Mutating an antibody Fv against a MoaD/ThiS family protein

The target was a MoaD/ThiS family protein from Nitrososphaerota.

Target sequence: MMAVHEDSMIKVSVDYVALIADLMSKHREIIELPRGSSVKDLINKLVARSNGLKDILQEIGVIVIVNGLSSKSNKVLNDGDKVVLLPPASGG

Starting Fv, numbered sequentially along each chain: VH: EVQLVESGGGVVQPGRSLRLSCAASGFALSTSAMHWVRQAPGRGLEWVAVIEVNPDDKHYVDSVKGRFTISRDNSKNTLYLQMNSLRAEDTAVYFCASMFFDDGKFYEYWGQGTLVTVSS VL: DIQMTQSPSSLSASVGDRVTITCRASQSINYGLNWYQQKPGKAPNLLIFAASYLQSGVPSRFSGSGSGTEFTLTISSLQPEDFAAYYCLQDGEDSHTFGQGTRLEIK

Backbone model:
């Protein structure tokens, strides 16, 4: 039985854009993570739920924007953060 | 309509302090990273500071660390820049900016700026 | 702070020309590179985010490319309204850095 304490968990909103939305079969979801979790931890959680996302990460990568800022994989997430996953793209 | 309005600029002597305000309307600034960017007259843009959605998550350009403090008051929907120990090189127009991604679109809003002049 | 080296610092061009502006980061910023346009007396206006994504409302003659340390803004066919200053901004690190700017002048 999983115990969840309000102080130990955060909730982040994740938006999936373009082909990532297709892979995840949705445009947005709320993800619950332990307090202190990073972007890397979020990505690992999502990859565990989607082989398609794992493949895209390995093949072309994924751009992560947190609250409108480009983000490093070690960026610590906070309760209420808005995360966006974009595929890399070339102009034109 | 989204609007950002800076105020609090003026002429001050070196070593003095000044507090800039940026009043937001049309969105809650607590949902966005908020930035200060400055531009010296006739010069390029310089990023100064950001406060992220988590208000403890603040970052500054090296030249202002220890002197400037970014903060916000969510109940007043207002962003602040406290500028202490001002120097001549801090002379610039100061812009506030908001950046966020929502509903498949990237949103970016800028104020029109407030002039800070630091001179003897 | 990451240094951003933008080139050229100024450029003269004619309507219809293809223009390229480059930014080089002192260390990898992955895709954390944005491009801005600024006209005299105005706030900057975002053109490109995440290295290559075109901002809504920006004409398709603007494009961005690159990753890691080397980035390029291209205007495929210059228009009269494109004469302005251009800046890259890295946001791949916690503290951000503008390039020094490129002044694009007519003729």
């Amino acid at each position: 039985m999983m115990a969840v304490h309000e102080d130990s968990m955060i909730k982040v909103s994740v938006d999936y854009v373009a082909l990532i939305a297709d892979l995840m079969s949705k445009h947005r979801e709320i993800i619950e993570l332990p307090r202190g979790s990073s972007v890397k931890d979020l990505i690992n959680k999502l990859v565990a739920r989607s082989n398609g996302l794992k493949d895209i990460l390995q093949e072309i990568g994924v751009i992560v924007i947190v609250n409108g800022l480009s983000s490093k994989s070690n960026k610590v997430l906070n309760d209420g953060d808005k995360v966006v996953l974009l595929p890399p793209a070339s102009g034109g | 309509e989204v609007q950002l309005v800076e105020s609090g600029g003026g002429v001050v002597q070196p070593g003095r302090s000044l507090r800039l305000s940026c009043a937001a309307s049309g969105f809650a600034l607590s949902t966005s990273a908020m930035h200060w960017v400055r531009q010296a007259p006739g010069r390029g843009l310089e990023w100064v500071a950001v406060i992220e959605v988590n208000p403890d998550d603040k970052h500054y350009v090296d030249s202002v660390k220890g002197r400037f403090t970014i903060s916000r008051d969510n109940s007043k929907n207002t962003l602040y820049l406290q500028m202490n120990s001002l120097r001549a090189e801090d002379t610039a127009v100061y812009f506030c900016a908001s950046m966020f991604f929502d509903d498949g679109k990237f949103y970016e809003y800028w104020g029109q700026g407030t002039l800070v002049t630091v001179s003897s | 702070d990451i240094q951003m080296t933008q080139s050229p610092s100024s450029l003269s061009a004619s309507v219809g020309d293809r223009v390229t502006i480059t930014c080089r980061a002192s260390q990898s910023i992955n895709y954390g590179l944005n491009w801005y346009q600024q006209k005299p007396g105005k706030a900057p206006n975002l053109l490109i985010f995440a290295a290559s994504y075109l901002q809504s409302g920006v004409p398709s003659r603007f494009s961005g490319s690159g990753s890691g340390t080397e980035f390029t803004l291209t205007i495929s066919s210059l228009q009269p309204e494109d004469f302005a200053a251009y800046y890259c901004l890295q946001d791949g690190e916690d503290s951000h850095t503008f390039g020094q700017g490129t002044r694009l002048e007519i003729k």

All structures and outcomes here come from computational predictions of the interface, and none was measured.

Step 1 put proline in place of Glu52, leucine in place of Asp57, valine in place of Phe101 and leucine in place of Asp103, all heavy-chain mutations. The modelled interaction got far weaker, so the starting design remained the template, the best design so far. Glu52 had packed against target Leu69 and formed a salt bridge with target Lys75, while Phe101 had rested on target Val84. The variant had no reliable pose, so its contacts are unknown.

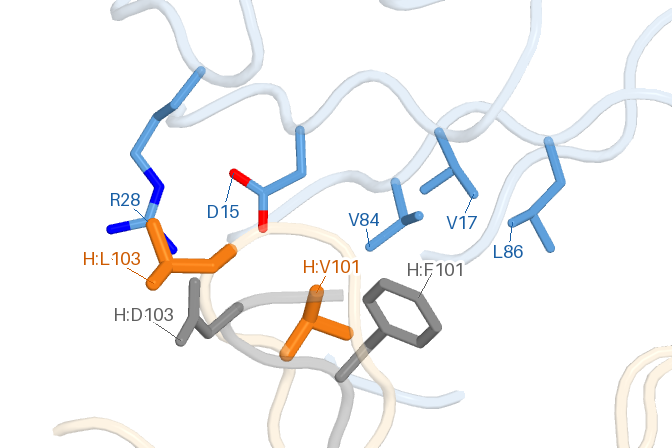
Heavy-chain valine in place of Phe101 and leucine in place of Asp103, with old side chains gray, new ones orange, and target residues including Arg28 and Val84 blue. In every panel, a dashed line is a polar contact in that particular model; the text counts only contacts that most of the models share.

Step 2 tried glycine in place of heavy-chain Ala33, tyrosine in place of heavy-chain Phe100, lysine in place of heavy-chain Asp102 and threonine in place of light-chain Asp94. The combination was computed to be unfavorable and was dropped. Ala33 had touched target Leu69, and Asp102 had paired with target Lys82. Reversing that charge could turn attraction into repulsion, though no dependable structure emerged to show it.

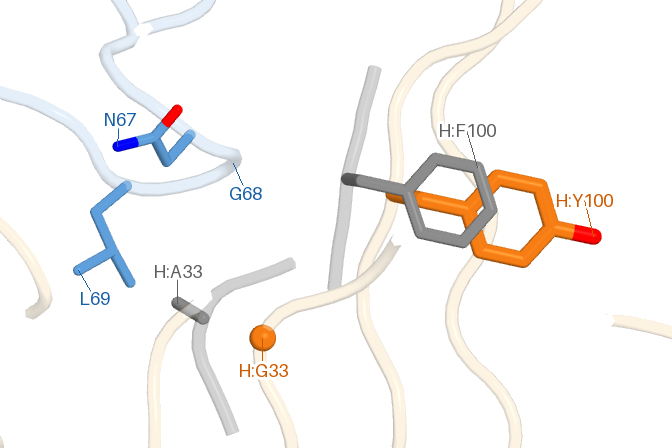
Heavy-chain glycine in place of Ala33 and tyrosine in place of Phe100, with target Asn67, Gly68 and Leu69.

Step 3 made two light-chain mutations, phenylalanine in place of Tyr31 and leucine in place of Asp91. This variant was predicted to bind more weakly. Tyr31, in CDR-L1, had lain against target Ile63 and Pro88, and Asp91, in CDR-L3, against target Ser70. Phenylalanine keeps the ring, so a greasy leucine beside the polar serine is a plausible culprit, but the new pose was uncertain.

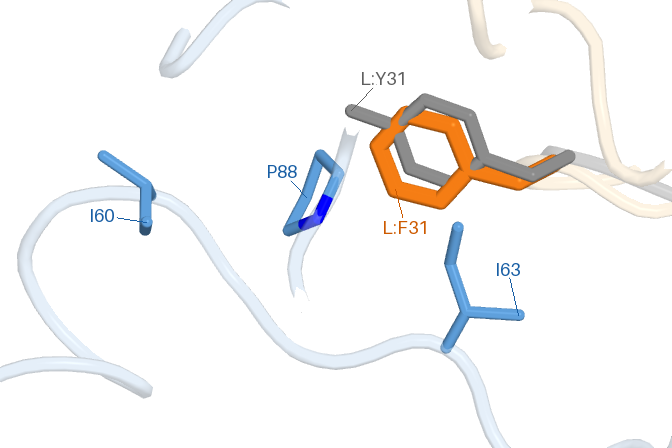
Phenylalanine in place of light-chain Tyr31, with target Ile60, Ile63 and Pro88.

Step 4 introduced isoleucine in place of heavy-chain Val53, glutamate in place of heavy-chain Asp57, proline in place of heavy-chain Phe101 and glutamate in place of light-chain Asp91. Together they were computed to be strongly unfavorable. Val53 had contacted target Asn67, and the backbone of Phe101 had hydrogen-bonded to target Lys82. Proline constrains the backbone and lacks an amide hydrogen, so it may have distorted CDR-H3; the complex could not be modelled with confidence.

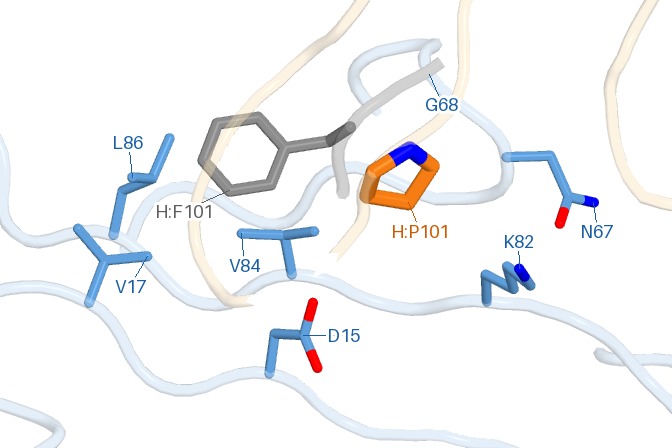
Proline in place of heavy-chain Phe101, with target residues including Lys82 and Val84.

In step 5, with histidine in place of heavy-chain Phe101 and threonine in place of light-chain Tyr53, the modelled interaction got weaker. Tyr53, in CDR-L2, had covered target Leu86 and Ala89 and hydrogen-bonded to the backbone of target Pro87. No clear binding mode emerged, but threonine is much shorter and histidine more polar than the residues they replaced, so hydrophobic packing probably suffered.

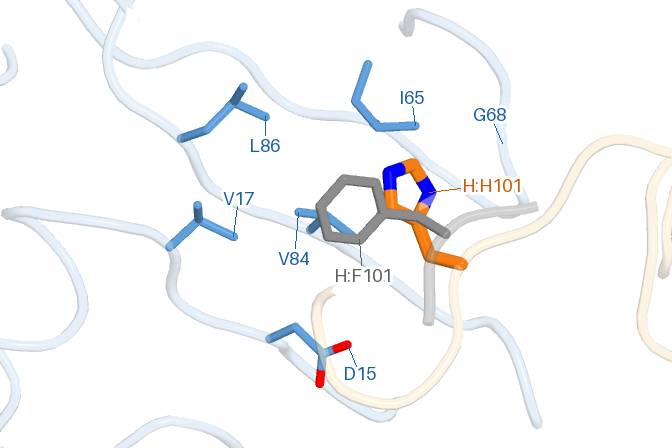
Histidine in place of heavy-chain Phe101, with target residues including Asp15, Val17 and Val84.

Step 6 combined asparagine in place of heavy-chain Asp102 with glutamate in place of light-chain Tyr31. The pair was computed to be unfavorable. Asparagine cannot keep the salt bridge to target Lys82, and glutamate would bring a charge to nonpolar target Ile63 and Pro88. With the pose unresolved, either explanation remains possible.

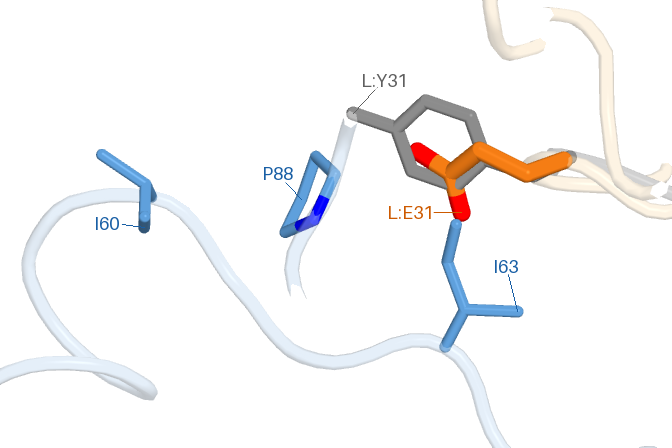
Glutamate in place of light-chain Tyr31, with target Ile60, Ile63 and Pro88.

Step 7 put arginine in place of Tyr31, leucine in place of Ser52, valine in place of Asp91 and glutamine in place of Glu93, all light-chain mutations. The result was predicted to bind far more weakly. It gave up both the ring on target Ile63 and Pro88 and the charge with which Glu93 had paired with target Lys72. Both losses may have mattered, but the variant could not be placed reliably.

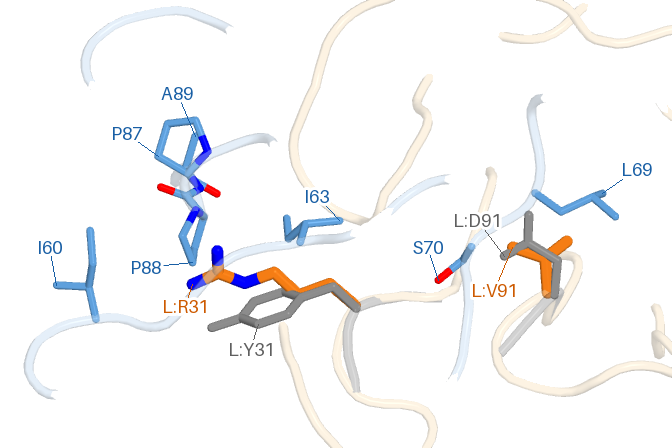
Light-chain arginine in place of Tyr31 and valine in place of Asp91, overlaid on the template's pose with target Ile63, Ser70 and Pro88.

Step 8 made two heavy-chain mutations, alanine in place of Ser32 and tryptophan in place of Phe101. This design was predicted to bind more tightly and became the template. Position 32 had no consistent target contact before or after. Tryptophan lost the backbone hydrogen bond to target Lys82 but kept the packing on target Val84, reached target Val17 and hydrogen-bonded to target Asp15. A broad indole with an NH donor seems suited to valines bordered by an acid, although it was not tested without Ala32.

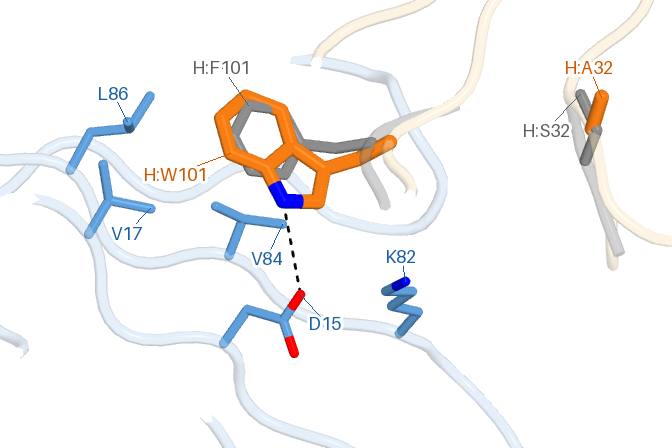
Heavy-chain tryptophan in place of Phe101 and alanine in place of Ser32, with target Asp15, Val17 and Val84.

Step 9 tried tyrosine in place of heavy-chain His35, glutamate in place of heavy-chain Asn54, leucine in place of heavy-chain Met99 and methionine in place of light-chain Gly92. The modelled interaction got weaker, and the template stayed. Tyr35 now packed against target Leu69, Glu54 against target Asn78, and Met92 along target Ser70, Ser71 and Lys72, while position 99 remained peripheral. Heavy-chain Asp102 even gained a salt bridge to target Arg28, though heavy-chain Ala33 lost its packing on Leu69. These mostly added contacts do not explain the decline.

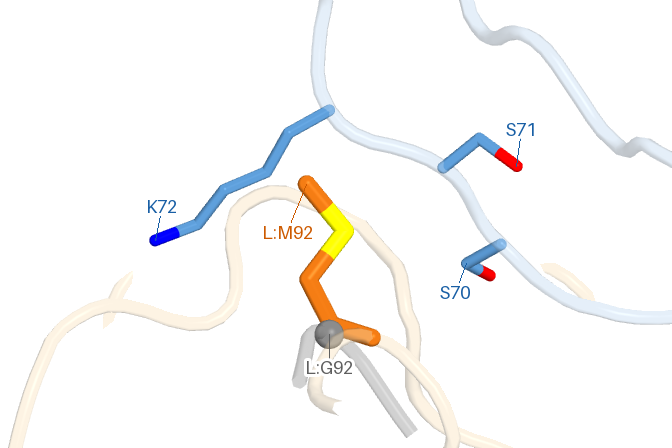
Methionine in place of light-chain Gly92, with target Ser70, Ser71 and Lys72.

Step 10 introduced leucine in place of heavy-chain Phe106, along with light-chain methionine in place of Tyr53, serine in place of Asp91 and proline in place of Gly92. The set was computed to be favorable, and all four entered the template. Where Asp91 had by then only grazed target Ser70, serine hydrogen-bonded to its backbone and packed against target Leu69. Pro92 settled on target Ser71 and Lys72. In contrast, Met53 lost tyrosine's packing and hydrogen bond, and Leu106 only brushed target Gly68.

The heavy-chain contacts shifted too: Glu52 exchanged target Leu69 and Lys75 for a hydrogen bond to target Asn67, while Asn54 bonded to the backbone of target Asp79 and Asp57 to target Asn78. The gains in CDR-L3 and CDR-H2 presumably outweighed the losses.

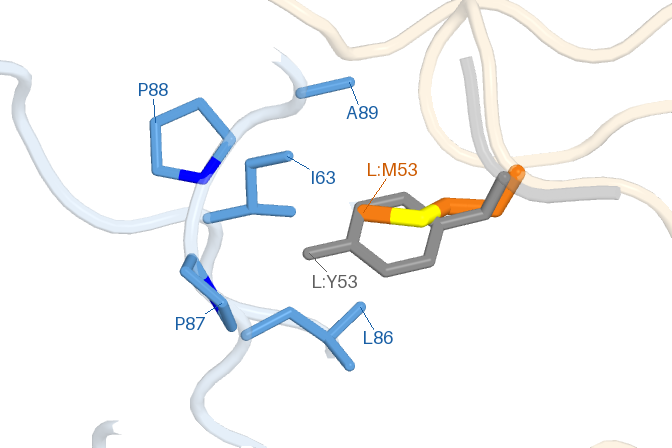
Methionine in place of light-chain Tyr53, with target residues including Leu86, Pro87 and Ala89.

Step 11 paired tyrosine in place of heavy-chain Ala33 with glutamine in place of light-chain Gly32. The modelled interaction got much weaker. Both small residues had been just within reach of the target, Ala33 at target Asn67 and Gly32 at target Ser70. The variant gave no trustworthy pose, perhaps because those narrow gaps could not hold larger side chains.

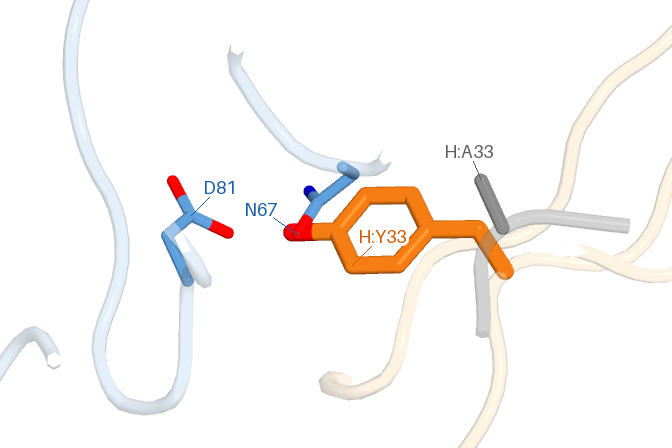
Tyrosine in place of heavy-chain Ala33, overlaid on the template's pose with target Asn67 and Asp81.

In step 12, light-chain tyrosine in place of Ser52 and methionine in place of Pro92 were computed to be unfavorable. Ser52 had only skimmed target Ala89, whereas tyrosine lay on target Pro88 and Ala89 and hydrogen-bonded to the target backbone at Pro87 and Ala89. Met92 kept proline's contacts and added target Ser70. The richer contacts leave this outcome unexplained, though losing proline's rigidity may have carried a cost.

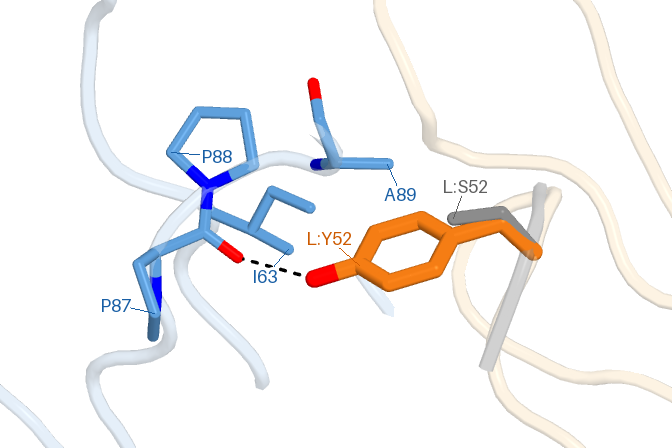
Tyrosine in place of light-chain Ser52, with target Ile63, Pro87, Pro88 and Ala89.

Step 13 put arginine in place of heavy-chain Thr31 and asparagine in place of light-chain Ser91. The variant was predicted to bind far more weakly. The backbone of Thr31 had bonded to target Lys82, so arginine might bring like charges together. Asparagine might also crowd the spot where serine had met target Leu69 and Ser70. The pose was too uncertain to check either idea.

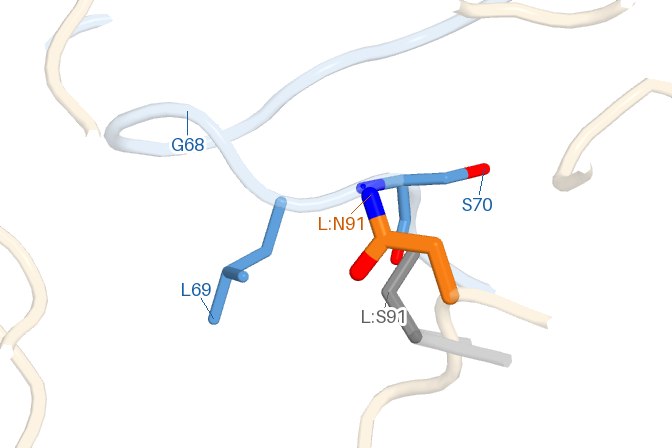
Asparagine in place of light-chain Ser91, with target Gly68, Leu69 and Ser70.

Step 14 made two heavy-chain mutations, serine in place of Glu52 and valine in place of Met99. They were computed to be strongly unfavorable. Glu52 had hydrogen-bonded to target Asn67, and Met99 had leaned on target Leu69. No convincing complex was predicted, and the shorter replacements may simply have failed to reach that loop.

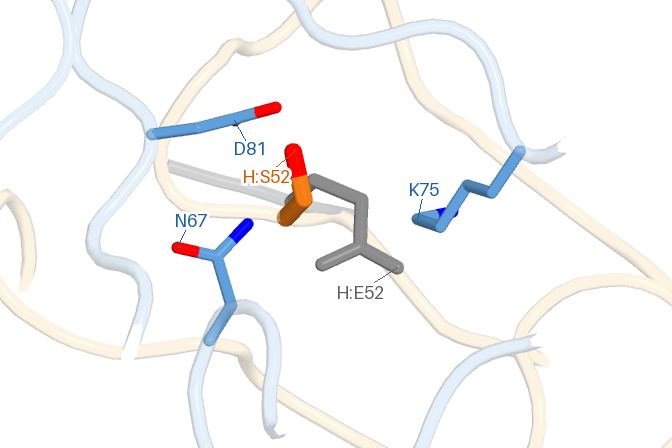
Serine in place of heavy-chain Glu52, overlaid on the template's pose with target Asn67, Lys75 and Asp81.

Step 15 tried glutamate in place of heavy-chain Lys105 and tyrosine in place of light-chain Met53. The modelled interaction got stronger, and both joined the template. The restored tyrosine again packed against target Leu86 and hydrogen-bonded to the backbone of target Pro87, suggesting that methionine had been a passenger in step 10. Position 105 made no lasting contact either way, but a longer-range effect of its charge reversal cannot be excluded.

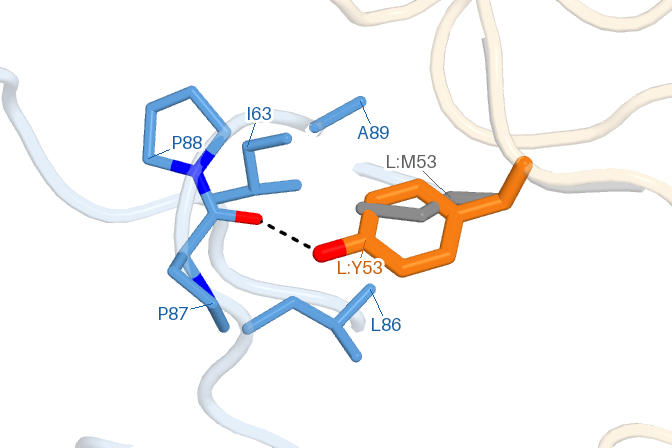
Tyrosine in place of light-chain Met53, with target residues including Leu86 and Pro87.

Step 16 combined phenylalanine in place of heavy-chain Leu106 with asparagine in place of light-chain Ser91. This design was predicted to bind far more weakly and was not kept. Either residue at 106 packed against target Gly68, but asparagine lost serine's hold on target Leu69 and the Ser70 backbone. Despite some new contacts elsewhere, heavy-chain Glu52 and Asp57 also lost their hydrogen bonds to target Asn67 and Asn78. Together with step 13, this casts suspicion on asparagine, although neither step isolated it.

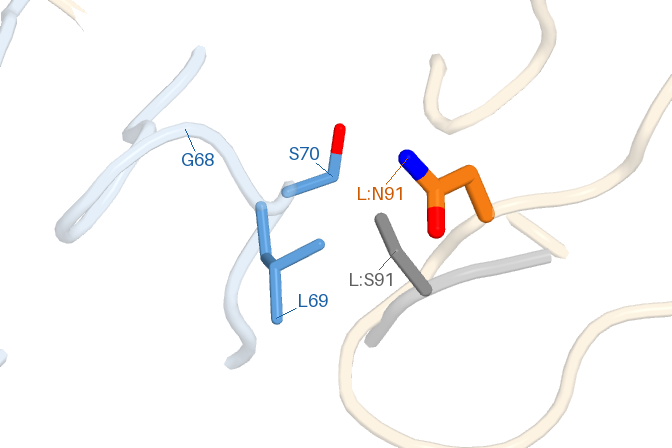
Asparagine in place of light-chain Ser91, beside target Gly68, Leu69 and Ser70.

The best design overall came from step 15 and was predicted to bind far more tightly than the start. It carried heavy-chain Ala32, Trp101, Glu105 and Leu106, with light-chain Ser91 and Pro92.

Final sequence: VH: EVQLVESGGGVVQPGRSLRLSCAASGFALSTAAMHWVRQAPGRGLEWVAVIEVNPDDKHYVDSVKGRFTISRDNSKNTLYLQMNSLRAEDTAVYFCASMFWDDGELYEYWGQGTLVTVSS VL: DIQMTQSPSSLSASVGDRVTITCRASQSINYGLNWYQQKPGKAPNLLIFAASYLQSGVPSRFSGSGSGTEFTLTISSLQPEDFAAYYCLQSPEDSHTFGQGTRLEIK

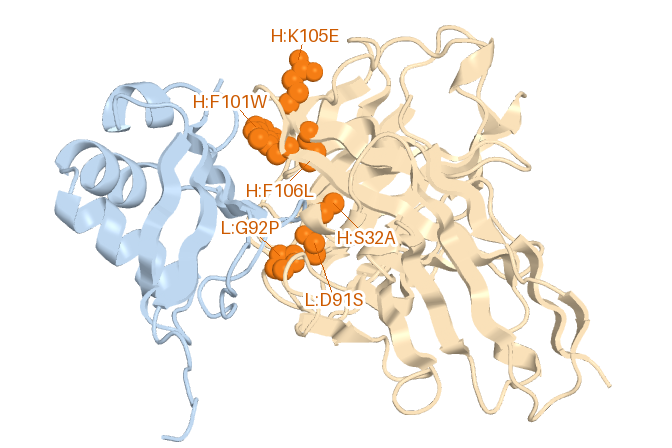
The whole final complex, with the target pale blue, the binder pale orange and side chains that differ from the start as orange spheres.

The predictions favor aromatic side chains over this target's hydrophobic strands, with polar groups meeting partners at the edges. Heavy-chain Trp101 covered target Val17, Val84 and Leu86 while bonding to Asp15. Light-chain Tyr53 joined target Leu86 to the Pro87 backbone, and light-chain Tyr31 covered target Ile63 and Pro88.

Along the target's loops, they favor a small hydrogen-bonding serine at light-chain 91, with heavy-chain Met99 and light-chain His96 packing around target Leu69. Acidic side chains suited the polar surroundings: heavy-chain Glu52 and Asp57 bonded to target Asn67 and Asn78, and light-chain Glu93 and Asp94 paired with target Lys72 and Lys75.

Because mutations always came in groups, the warnings are inferences. The predictions argue against smaller residues at heavy-chain 101, shortening heavy-chain 52 and 99, charges at light-chain 31, side chains larger than serine at light-chain 91, and bulk at heavy-chain 33 or light-chain 32. Extra contacts alone did not ensure a stronger modelled interaction.